The target was human probable inactive ribonuclease-like protein 12: EAVMSTLEHLHVDYPQNDVPVPARYCNHMIIQRVIREPDHTCKKEHVFIHERPRKINGICISPKKVACQNLSAIFCFQSETKFKMTVCQLIEGTRYPACRYHYSPTEGFVLVTCDDLRPDSFLGYVK

The starting antibody Fv, with heavy (H:) and light (L:) chains each numbered sequentially, was: VH: QITLKESGPTLVKPTQTLTLTCTFSGFSLDDDLVYVSWIRQPPGKALEWLASIFSNDKKLYNPSLKSRLTVTKDTSKNQVVLTMTNMDPVDTATYYCARLTDKGLDYWGQGTLVTVSS VL: DIQMTQSPSSLSTSVGDRVTITCRASQDILIFLAWYQQKPGKAPKLLIYDATFLQSGVASRFSGSGSGTDFTFTISSLQPEDVATYFCQQERRLPYTFGQGTKLEIK

Predicted complex (target, then binder):
Amino acid sequence: EAVMSTLEHLHVDYPQNDVPVPARYCNHMIIQRVIREPDHTCKKEHVFIHERPRKINGICISPKKVACQNLSAIFCFQSETKFKMTVCQLIEGTRYPACRYHYSPTEGFVLVTCDDLRPDSFLGYVK
Amino acid sequence: QITLKESGPTLVKPTQTLTLTCTFSGFSLDDDLVYVSWIRQPPGKALEWLASIFSNDKKLYNPSLKSRLTVTKDTSKNQVVLTMTNMDPVDTATYYCARLTDKGLDYWGQGTLVTVSS
Amino acid sequence: DIQMTQSPSSLSTSVGDRVTITCRASQDILIFLAWYQQKPGKAPKLLIYDATFLQSGVASRFSGSGSGTDFTFTISSLQPEDVATYFCQQERRLPYTFGQGTKLEIK
């Protein structure tokens, strides 16, 4: 089975890592997954999805197609159900690994691009 | 202004149970981003983390002392209570409560010295 | 458990001098290290969190650096009120553990 290796590595944390102090979840995960901008500055926002890979793969198979913000004619696919996720928003720091994030657990519909019926890139979420 | 204060006995006998209360103000344990922690410092020795508790009643214990420790809270009174069983003279220390956040232990109480002696 | 080893154990230096204290973790703690100041008979005061971030209300002469296992705490110009014991603490894994401290004195 082709695996969402890039999307799964960057955005999937299932089952969710049990960080002793939940407020530090984002700070731990951002470093462990090496989440940063290409120029090594802190990424402003990052999302971790807490759902089984099979459920995430299902976005591309039974898709709710939506308009992409991108003009490159890439189709966007929205999950049919809300997924559990954590939104990490930068609150302090400028250069990786010195980046500190606000921890926000939430649920939302996941938006991805699909390549050959497999999720390719994470685009965002809708509450 | 954030404050914490420890209260309880200053002298206990070996084998007795120690009960300490941390009373805090300026923050609430209704926020799942905040813990209250207990730390002790034997005279002239390093600090030792004992336990932490947060809003959803999640509790963390130092594994070396877990069988002897219980931490509970009363959020309506802004209090956290530490109970430590089977006290021994080696447990003589200053006991602190402190606020634990994503920054670590950012505000501490003044501490209370507990002496364990016959 | 992750052991935290500080160096030196004590230090005596002059007002205005640069002070450097090191802390080594027995395992990788990424950036999750705090520095505390403790004056005699007082509770510790948080100075530096996540290795490099200065706590609000802490003088800018204090700084921290490092990641992984090797960390450094610096006072750029020692002041008389900085006489204290300084501790590092790791916050990556339970149990949270503290260094044994560095006692700083003025000659």

All structures and binding outcomes here were predicted by computation, not measured.

Round 1 combined H:Tyr35Gln, H:Leu100Val and L:Tyr96Phe. H:Tyr35 had hydrogen-bonded to the backbone of target Pro20 and rested against Val21 and Pro22, H:Leu100 had touched Val21, and L:Tyr96 had grazed Pro20 and Val21. Predicted binding was essentially unchanged, and the starting design was kept. L:Phe96 settled against target Pro20 and Val21 and H:Val100 still reached Val21, but H:Gln35 made only faint contact, so small gains and losses may have cancelled.

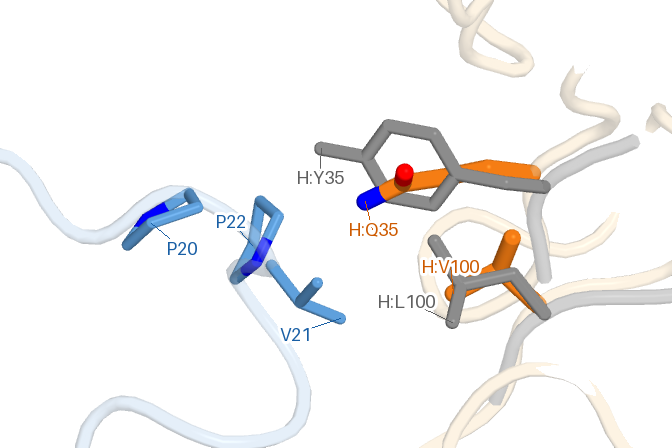
H:Tyr35Gln and H:Leu100Val beside target Pro20, Val21 and Pro22, with old side chains gray, new ones orange and target residues blue. These views use one predicted model apiece and draw its polar contacts as dashes; the text counts only contacts that most of the models share.

Round 2 made a single change, H:Asp102Ser. This CDR-H3 aspartate had touched target Ala23, made backbone hydrogen bonds to Arg24 and Arg100, and formed a salt bridge with Arg100. The result was a large predicted loss. No reliable binding pose emerged, which suggested that the negative charge beside these arginines was important.

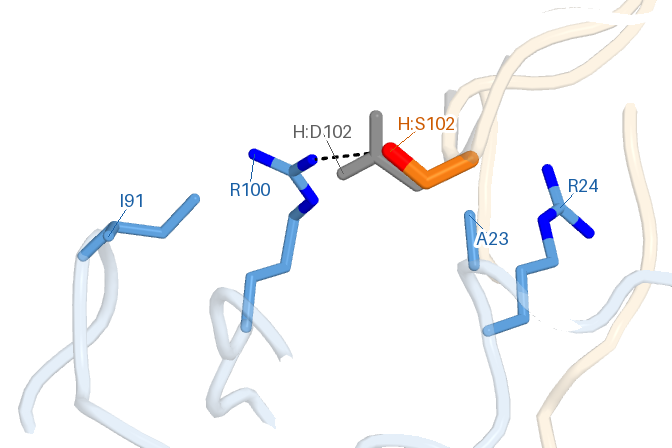
H:Asp102Ser with target Ala23, Arg24, Ile91 and Arg100.

Round 3 paired H:Tyr35Ile with L:Tyr49Trp. H:Tyr35 had lain along target Pro20 to Pro22, while the framework residue L:Tyr49 had hydrogen-bonded to target Glu92 and leaned on it and Arg100. The variant badly underperformed the starting design in silico and could not be placed with confidence. Both changes removed a hydroxyl and altered side-chain shape, so either could have been responsible.

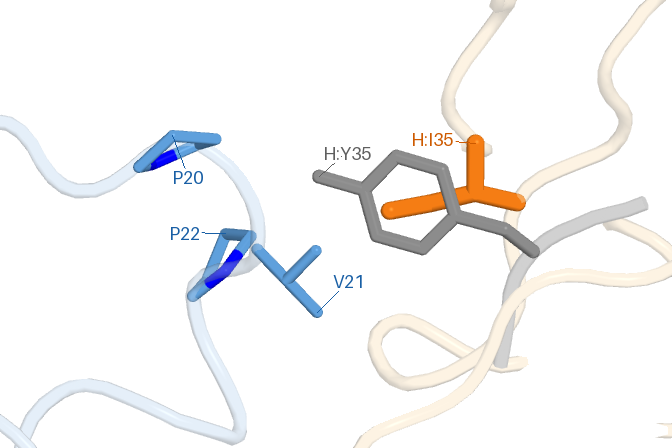
H:Tyr35Ile with target Pro20, Val21 and Pro22.

Round 4 tried H:Tyr35Gln, L:Phe53Ser and L:Arg92Asn. H:Tyr35 had bonded to target Pro20, L:Phe53 in CDR-L2 had covered target Glu92, Gly93, Ala98 and Arg100, and L:Arg92 had brushed His28 and Gln32. Predicted binding was sharply reduced, with no dependable complex to inspect. Since H:Gln35 had been tolerated in round 1, suspicion fell on the light chain, where serine would have left much of the phenylalanine's patch uncovered.

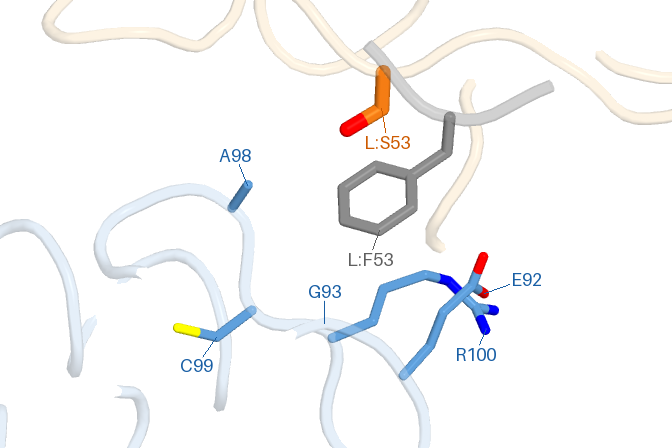
L:Phe53Ser with target Glu92, Gly93, Ala98, Cys99 and Arg100.

Round 5 brought together H:Asp102Ser, L:Phe53Arg and L:Tyr96Phe. The aspartate had paired with target Arg100, the phenylalanine had lain against that same arginine, and the tyrosine had skimmed Pro20 and Val21. A large predicted loss followed, and the pose was too uncertain to interpret. H:Asp102Ser had been enough to do this alone, so little could be learned about its companions.

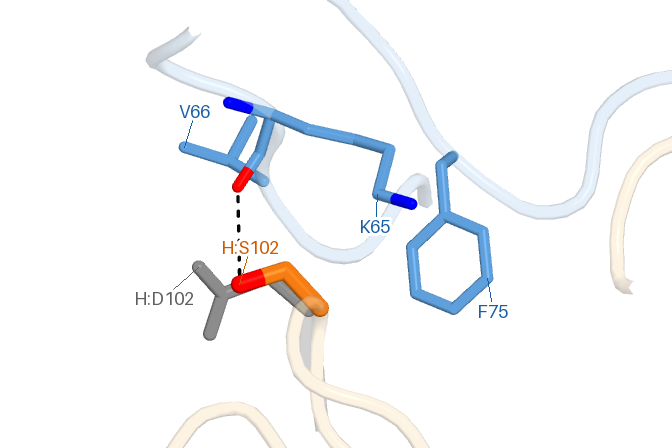
H:Asp102Ser, with the old binder laid onto the new pose and target Lys65, Val66 and Phe75 drawn.

Round 6 introduced H:Lys58Trp, L:Ile31Phe and L:Phe32Met. H:Lys58 had hydrogen-bonded to the target's Pro20 backbone. In CDR-L1, L:Ile31 had touched target Ile31 and Pro97, and L:Phe32 had sat on the target helix at Asn27, His28 and Ile31. The modelled interface deteriorated severely, leaving no trustworthy pose. Reshaping adjacent hydrophobic residues may have spoiled the fit to the helix, though the bulky tryptophan was also a possible cause.

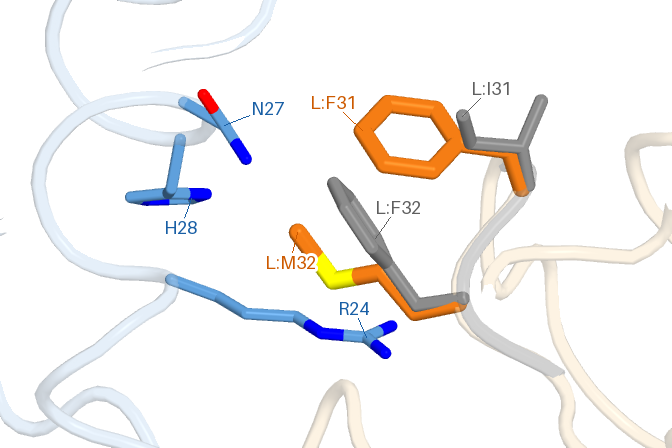
L:Phe32Met and L:Ile31Phe with target Arg24, Asn27 and His28, the old binder laid onto the new pose.

Round 7 tested H:Leu33Gln, H:Phe54Arg and L:Arg92Glu. H:Leu33 had touched target Ala23, H:Phe54 had rested on Pro22, and L:Arg92 had only just reached His28 and Gln32. This variant outperformed the starting design in silico and became the best design so far, with all three changes carried forward. L:Glu92 hydrogen-bonded to target His28, H:Gln33 kept the Ala23 contact, and H:Arg54 merely grazed Pro22. Backbone hydrogen bonds between H:Lys58 and target Pro20 and between H:Asp102 and target Arg100 dropped out. The new bond to histidine was a plausible source of the gain, but no variant isolated it.

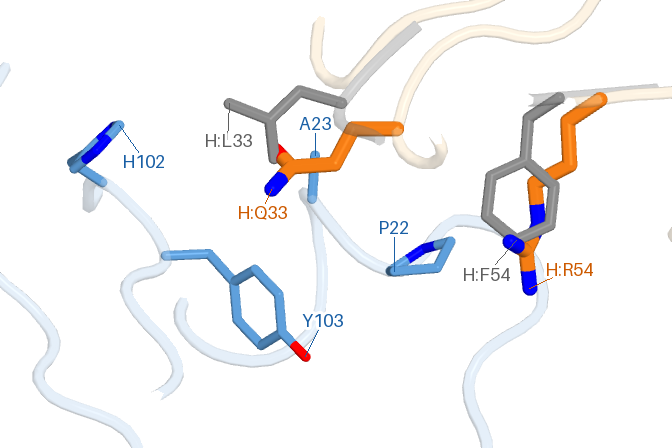
H:Leu33Gln and H:Phe54Arg with target Pro22, Ala23, His102 and Tyr103.

Round 8 paired H:Lys103Gln with L:Phe53Lys. H:Lys103 had made glancing contact with target Arg24 and Arg100, whereas L:Phe53 had lain across the patch from Glu92 to Arg100. Predicted binding fell far below that of the best design so far, and no convincing pose was found. A lysine at L:53 would have replaced a flat nonpolar surface with positive charge near target Arg100, although the heavy-chain change may also have contributed.

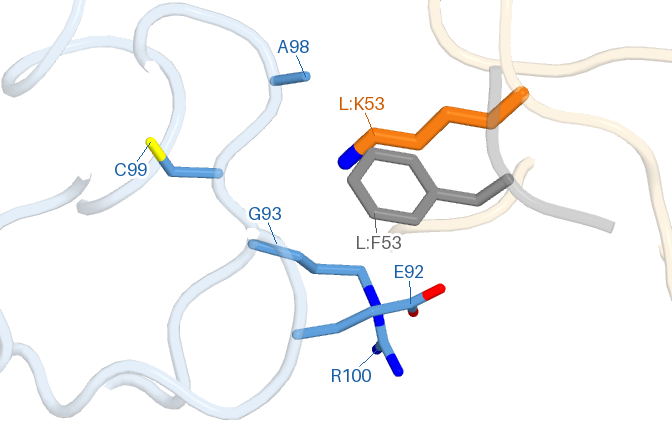
L:Phe53Lys with target Glu92, Gly93, Ala98, Cys99 and Arg100.

Round 9 combined H:Asp102Ser, L:Ile31Pro and L:Thr52Ser. H:Asp102 had held its salt bridge to target Arg100, L:Ile31 had touched target Ile31 and Pro97, and L:Thr52 had brushed Ala98. The predicted loss was large. H:Ser102 still touched target Ala23 and hydrogen-bonded to Arg24 and Arg100, but the salt bridge was gone. L:Pro31 lost target Pro97, L:Ser52 had no stable contact, and L:Leu30, L:Phe32 and L:Glu92 each lost a contact with the helix. Together with round 2, this suggested that hydrogen bonds could not replace the charge, with the proline perhaps adding to the damage.

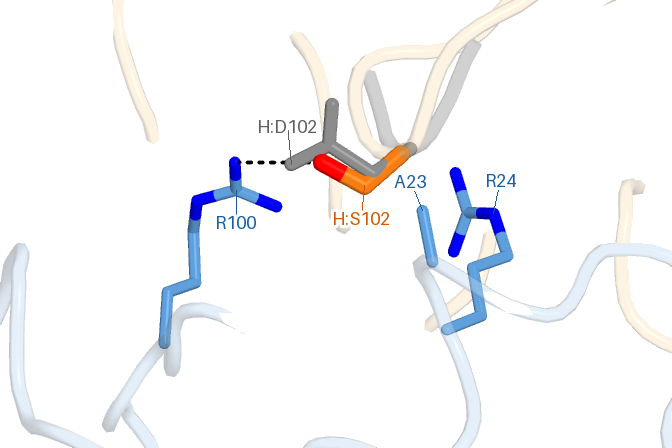
H:Asp102Ser with target Ala23, Arg24 and Arg100.

Round 10 tested H:Tyr35Trp alone. The tyrosine had hydrogen-bonded to the target's Pro20 backbone and pressed against Pro20 and Val21. The variant underperformed by a wide margin in silico. H:Trp35 retained only the Val21 contact, and L:Asp50 no longer packed against target Arg100, although H:Arg54 reached Pro22 and H:Lys58 formed a salt bridge with Asp18. Because glutamine had given up the same hydrogen bond in round 1 without a net penalty, the bulk of the indole seemed the likelier problem.

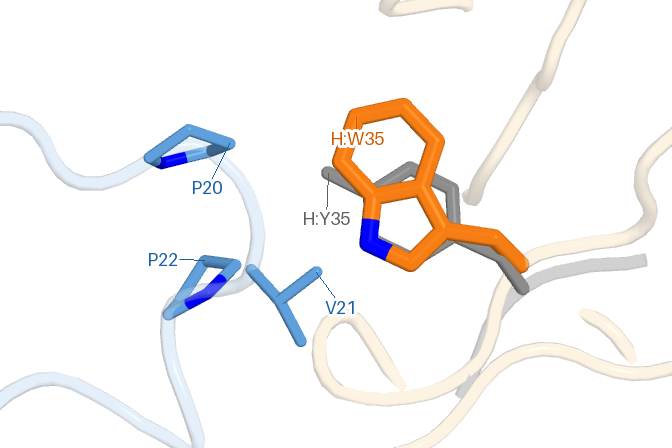
H:Tyr35Trp with target Pro20, Val21 and Pro22.

Round 11 tried H:Tyr35Gln, L:Phe53Arg and L:Tyr96Phe. Both tyrosines had faced target Pro20 and Val21, the heavy-chain one more closely, and L:Phe53 had covered Glu92, Gly93, Ala98 and Arg100. Predicted binding was probably reduced, and the changes were dropped. L:Arg53 formed a salt bridge with target Glu92 and bonded to the Ala98 backbone, but sat near the like charge of Arg100. L:Tyr49 lost its hydrogen bond to target Glu92, and L:Asp50 its salt bridge to Arg24. These costs may have outweighed the contacts that L:Phe96 and H:Arg54 gained along target Asp18 to Val21, where H:Gln35 touched only lightly.

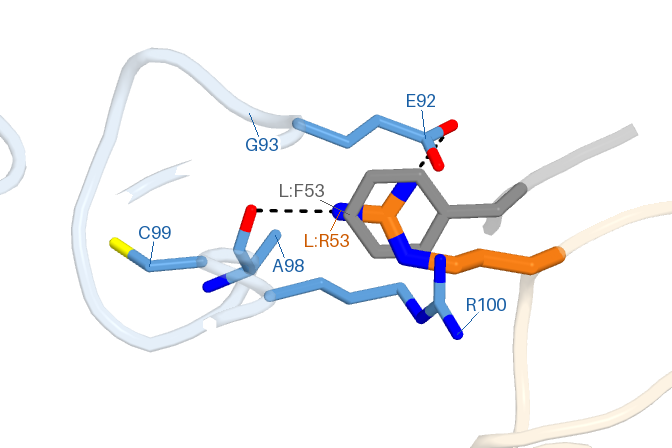
L:Phe53Arg with target Glu92, Gly93, Ala98, Cys99 and Arg100.

Round 12 introduced H:Lys103Tyr, L:Phe53His and L:Glu91Trp. H:Lys103 had skimmed target Arg24 and Arg100, L:Phe53 had occupied its patch beside Arg100, and L:Glu91 had lain against Arg24 in a salt bridge. The modelled interface deteriorated drastically, and no pose was credible. Exchanging an acidic partner of target Arg24 for a large neutral ring was a likely cause, but its effect could not be separated from the other changes.

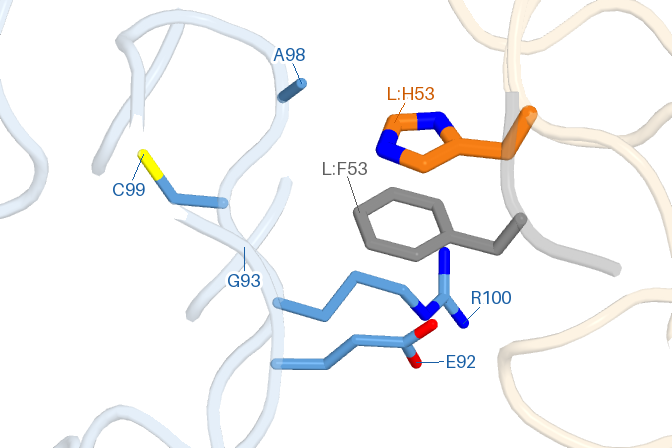
L:Phe53His with target Glu92, Gly93, Ala98, Cys99 and Arg100.

Round 13 paired H:Tyr35Gln with L:Arg93Lys. The tyrosine had engaged target Pro20 and Val21, while the arginine had made no lasting contact with the target. There was a slight predicted gain, and both changes entered the best design so far. H:Gln35 kept the hydrogen bond to the target's Pro20 backbone, H:Arg54 settled on Pro22, and H:Lys58 paired with Asp18. L:Lys93 had no stable contact either. A slimmer polar residue at H:35 may have let the target loop sit more comfortably, though the gain belonged to the pair.

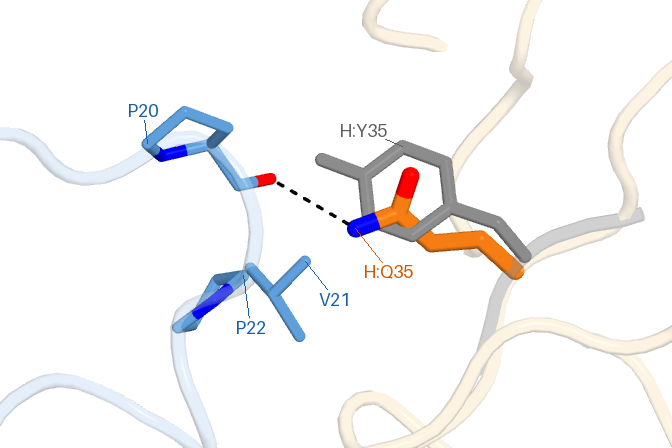
H:Tyr35Gln with target Pro20, Val21 and Pro22.

Round 14 combined H:Gln33Trp, H:Gln35Ile and H:Arg54Val. H:Gln33 had lightly touched target Ala23 and Tyr103, H:Gln35 had bonded to the Pro20 backbone, and H:Arg54 had rested on Pro22. The variant underperformed the best design so far in silico. H:Trp33 spread over target Pro22, Ala23, Tyr103 and Pro105, H:Ile35 traded the hydrogen bond for contact with Val21, and H:Val54 had no consistent partner. The added hydrophobic surface apparently did not make up for removing polar groups beside the loop's backbone and target Asp18.

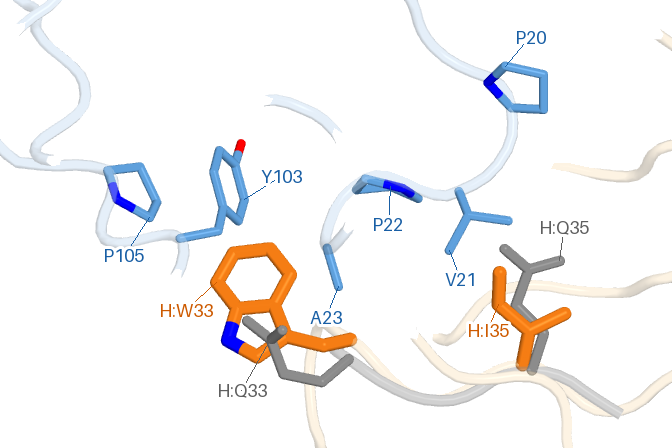
H:Gln33Trp and H:Gln35Ile with target Pro20 to Ala23, Tyr103 and Pro105.

Round 15 tested L:Tyr96Phe alone, at a CDR-L3 position that had grazed target Pro20 and Val21. Predicted binding was slightly improved, and the change was carried forward. L:Phe96 sat against target Pro20, and H:Gln33 gained a hydrogen bond to the target's Tyr103 backbone, while H:Gln35 lost its bond to Pro20. Removing the hydroxyl probably let the ring fit more closely against the nonpolar proline.

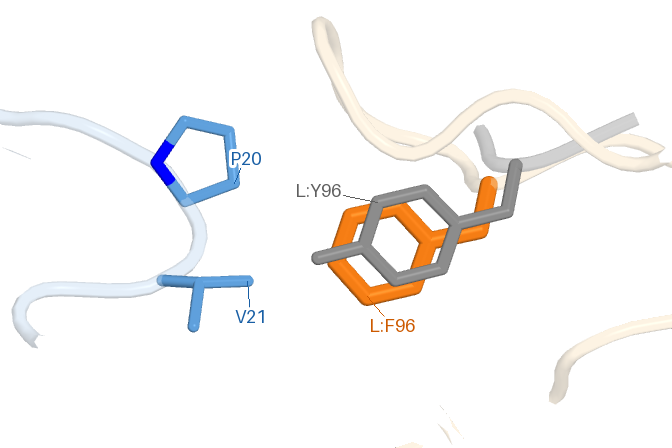
L:Tyr96Phe with target Pro20 and Val21.

Round 16 made the change L:Leu94Trp, where the leucine had also touched target Pro20. The variant performed about level with the best design so far in silico and was not kept. L:Trp94 found no stable contact, and the heavy chain lost contacts with target Val19, Val21 and Arg100, while L:Glu92 and L:Phe96 gained packing against His28 and Val21, respectively. These shifts may have offset each other, and the leucine's contact appeared dispensable.

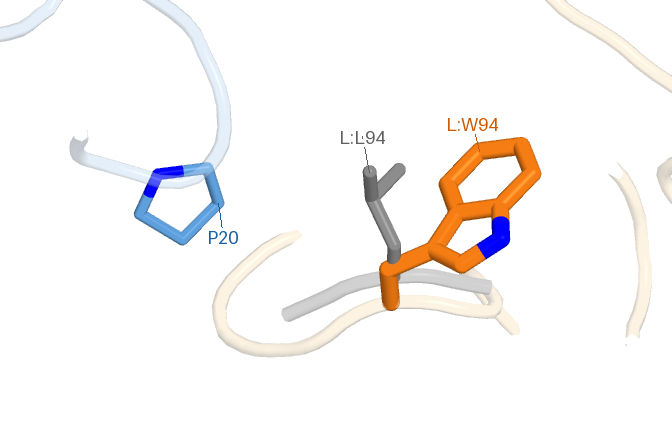
L:Leu94Trp with target Pro20.

Round 17 tried H:Gly104Trp, L:Phe53Tyr and L:Phe96Tyr. H:Gly104 had just reached target Arg24, L:Phe53 had covered Glu92, Gly93, Ala98 and Arg100, and L:Phe96 had touched Pro20. The outcome was a large predicted loss. H:Trp104 pressed on target Arg24, L:Tyr53 exchanged packing on Gly93 and Ala98 for a bond to the Ala98 backbone, and L:Tyr96 returned to faint contact. H:Arg54 also lost its bonds to the target's Val19 and Pro20 backbone. Undoing round 15 seemed too small a step to explain this, so crowding by the tryptophan or the new hydroxyl at L:53 may have shifted the fit.

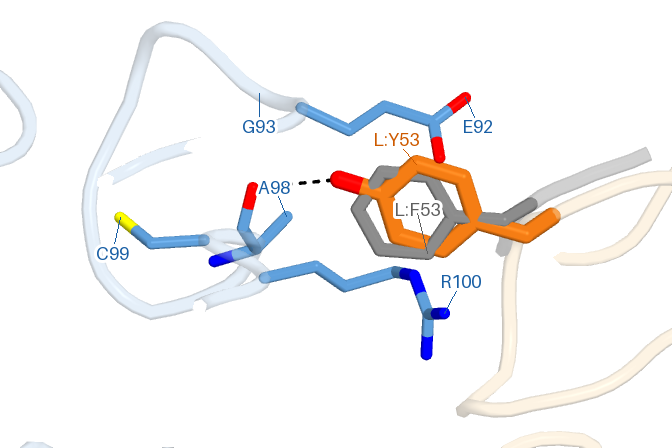
L:Phe53Tyr with target Glu92, Gly93, Ala98, Cys99 and Arg100.

The best design overall was the round 15 variant, which far outperformed the starting design in silico. It carried H:Leu33Gln, H:Tyr35Gln, H:Phe54Arg, L:Arg92Glu, L:Arg93Lys and L:Tyr96Phe.

Its sequence was: VH: QITLKESGPTLVKPTQTLTLTCTFSGFSLDDDQVQVSWIRQPPGKALEWLASIRSNDKKLYNPSLKSRLTVTKDTSKNQVVLTMTNMDPVDTATYYCARLTDKGLDYWGQGTLVTVSS VL: DIQMTQSPSSLSTSVGDRVTITCRASQDILIFLAWYQQKPGKAPKLLIYDATFLQSGVASRFSGSGSGTDFTFTISSLQPEDVATYFCQQEEKLPFTFGQGTKLEIK

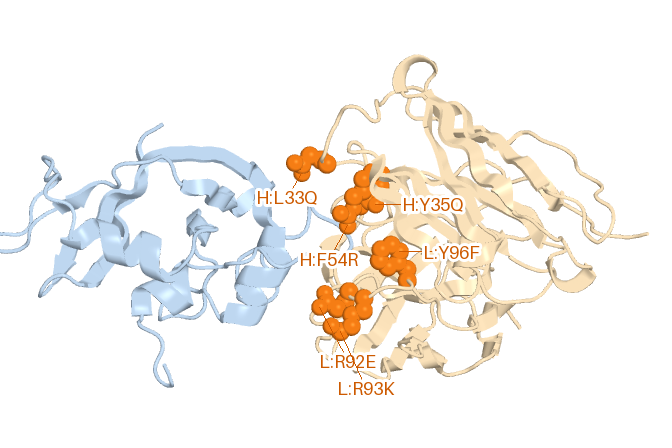
The whole final complex, with the target pale blue, the binder pale orange and side chains that differ from the start as orange spheres.

The predictions favored, above all, acidic side chains around target Arg24 and Arg100. H:Asp102 paired with Arg100, L:Glu91 with Arg24 and L:Asp50 with both, though only H:Asp102 was tested alone. Beside them, L:Tyr49 bonded to target Glu92 and L:Phe53 laid a plain aromatic ring over Glu92, Gly93, Ala98 and Arg100. Every variant that replaced L:Phe53 underperformed in silico, one of them uncertainly, but always with other changes present. Against the target helix, the favored designs kept hydrophobic L:Leu30, L:Ile31 and L:Phe32, with L:Glu92 as a hydrogen-bond partner for His28.

Along the target loop from Asp18 to Ala23, the predictions favored mixed chemistry: basic H:Arg54 and H:Lys58 for Asp18, with the arginine also bonding to the backbone, glutamines at H:33 and H:35, and nonpolar L:Phe96 and H:Leu100 against Pro20 and Val21. They argued most directly against serine in place of the acid at H:102 and against tryptophan at H:35. More tentatively, they disfavored polar or positive residues at L:53, reshaping CDR-L1, bulky rings beside target Arg24, and making H:33, H:35 and H:54 hydrophobic together.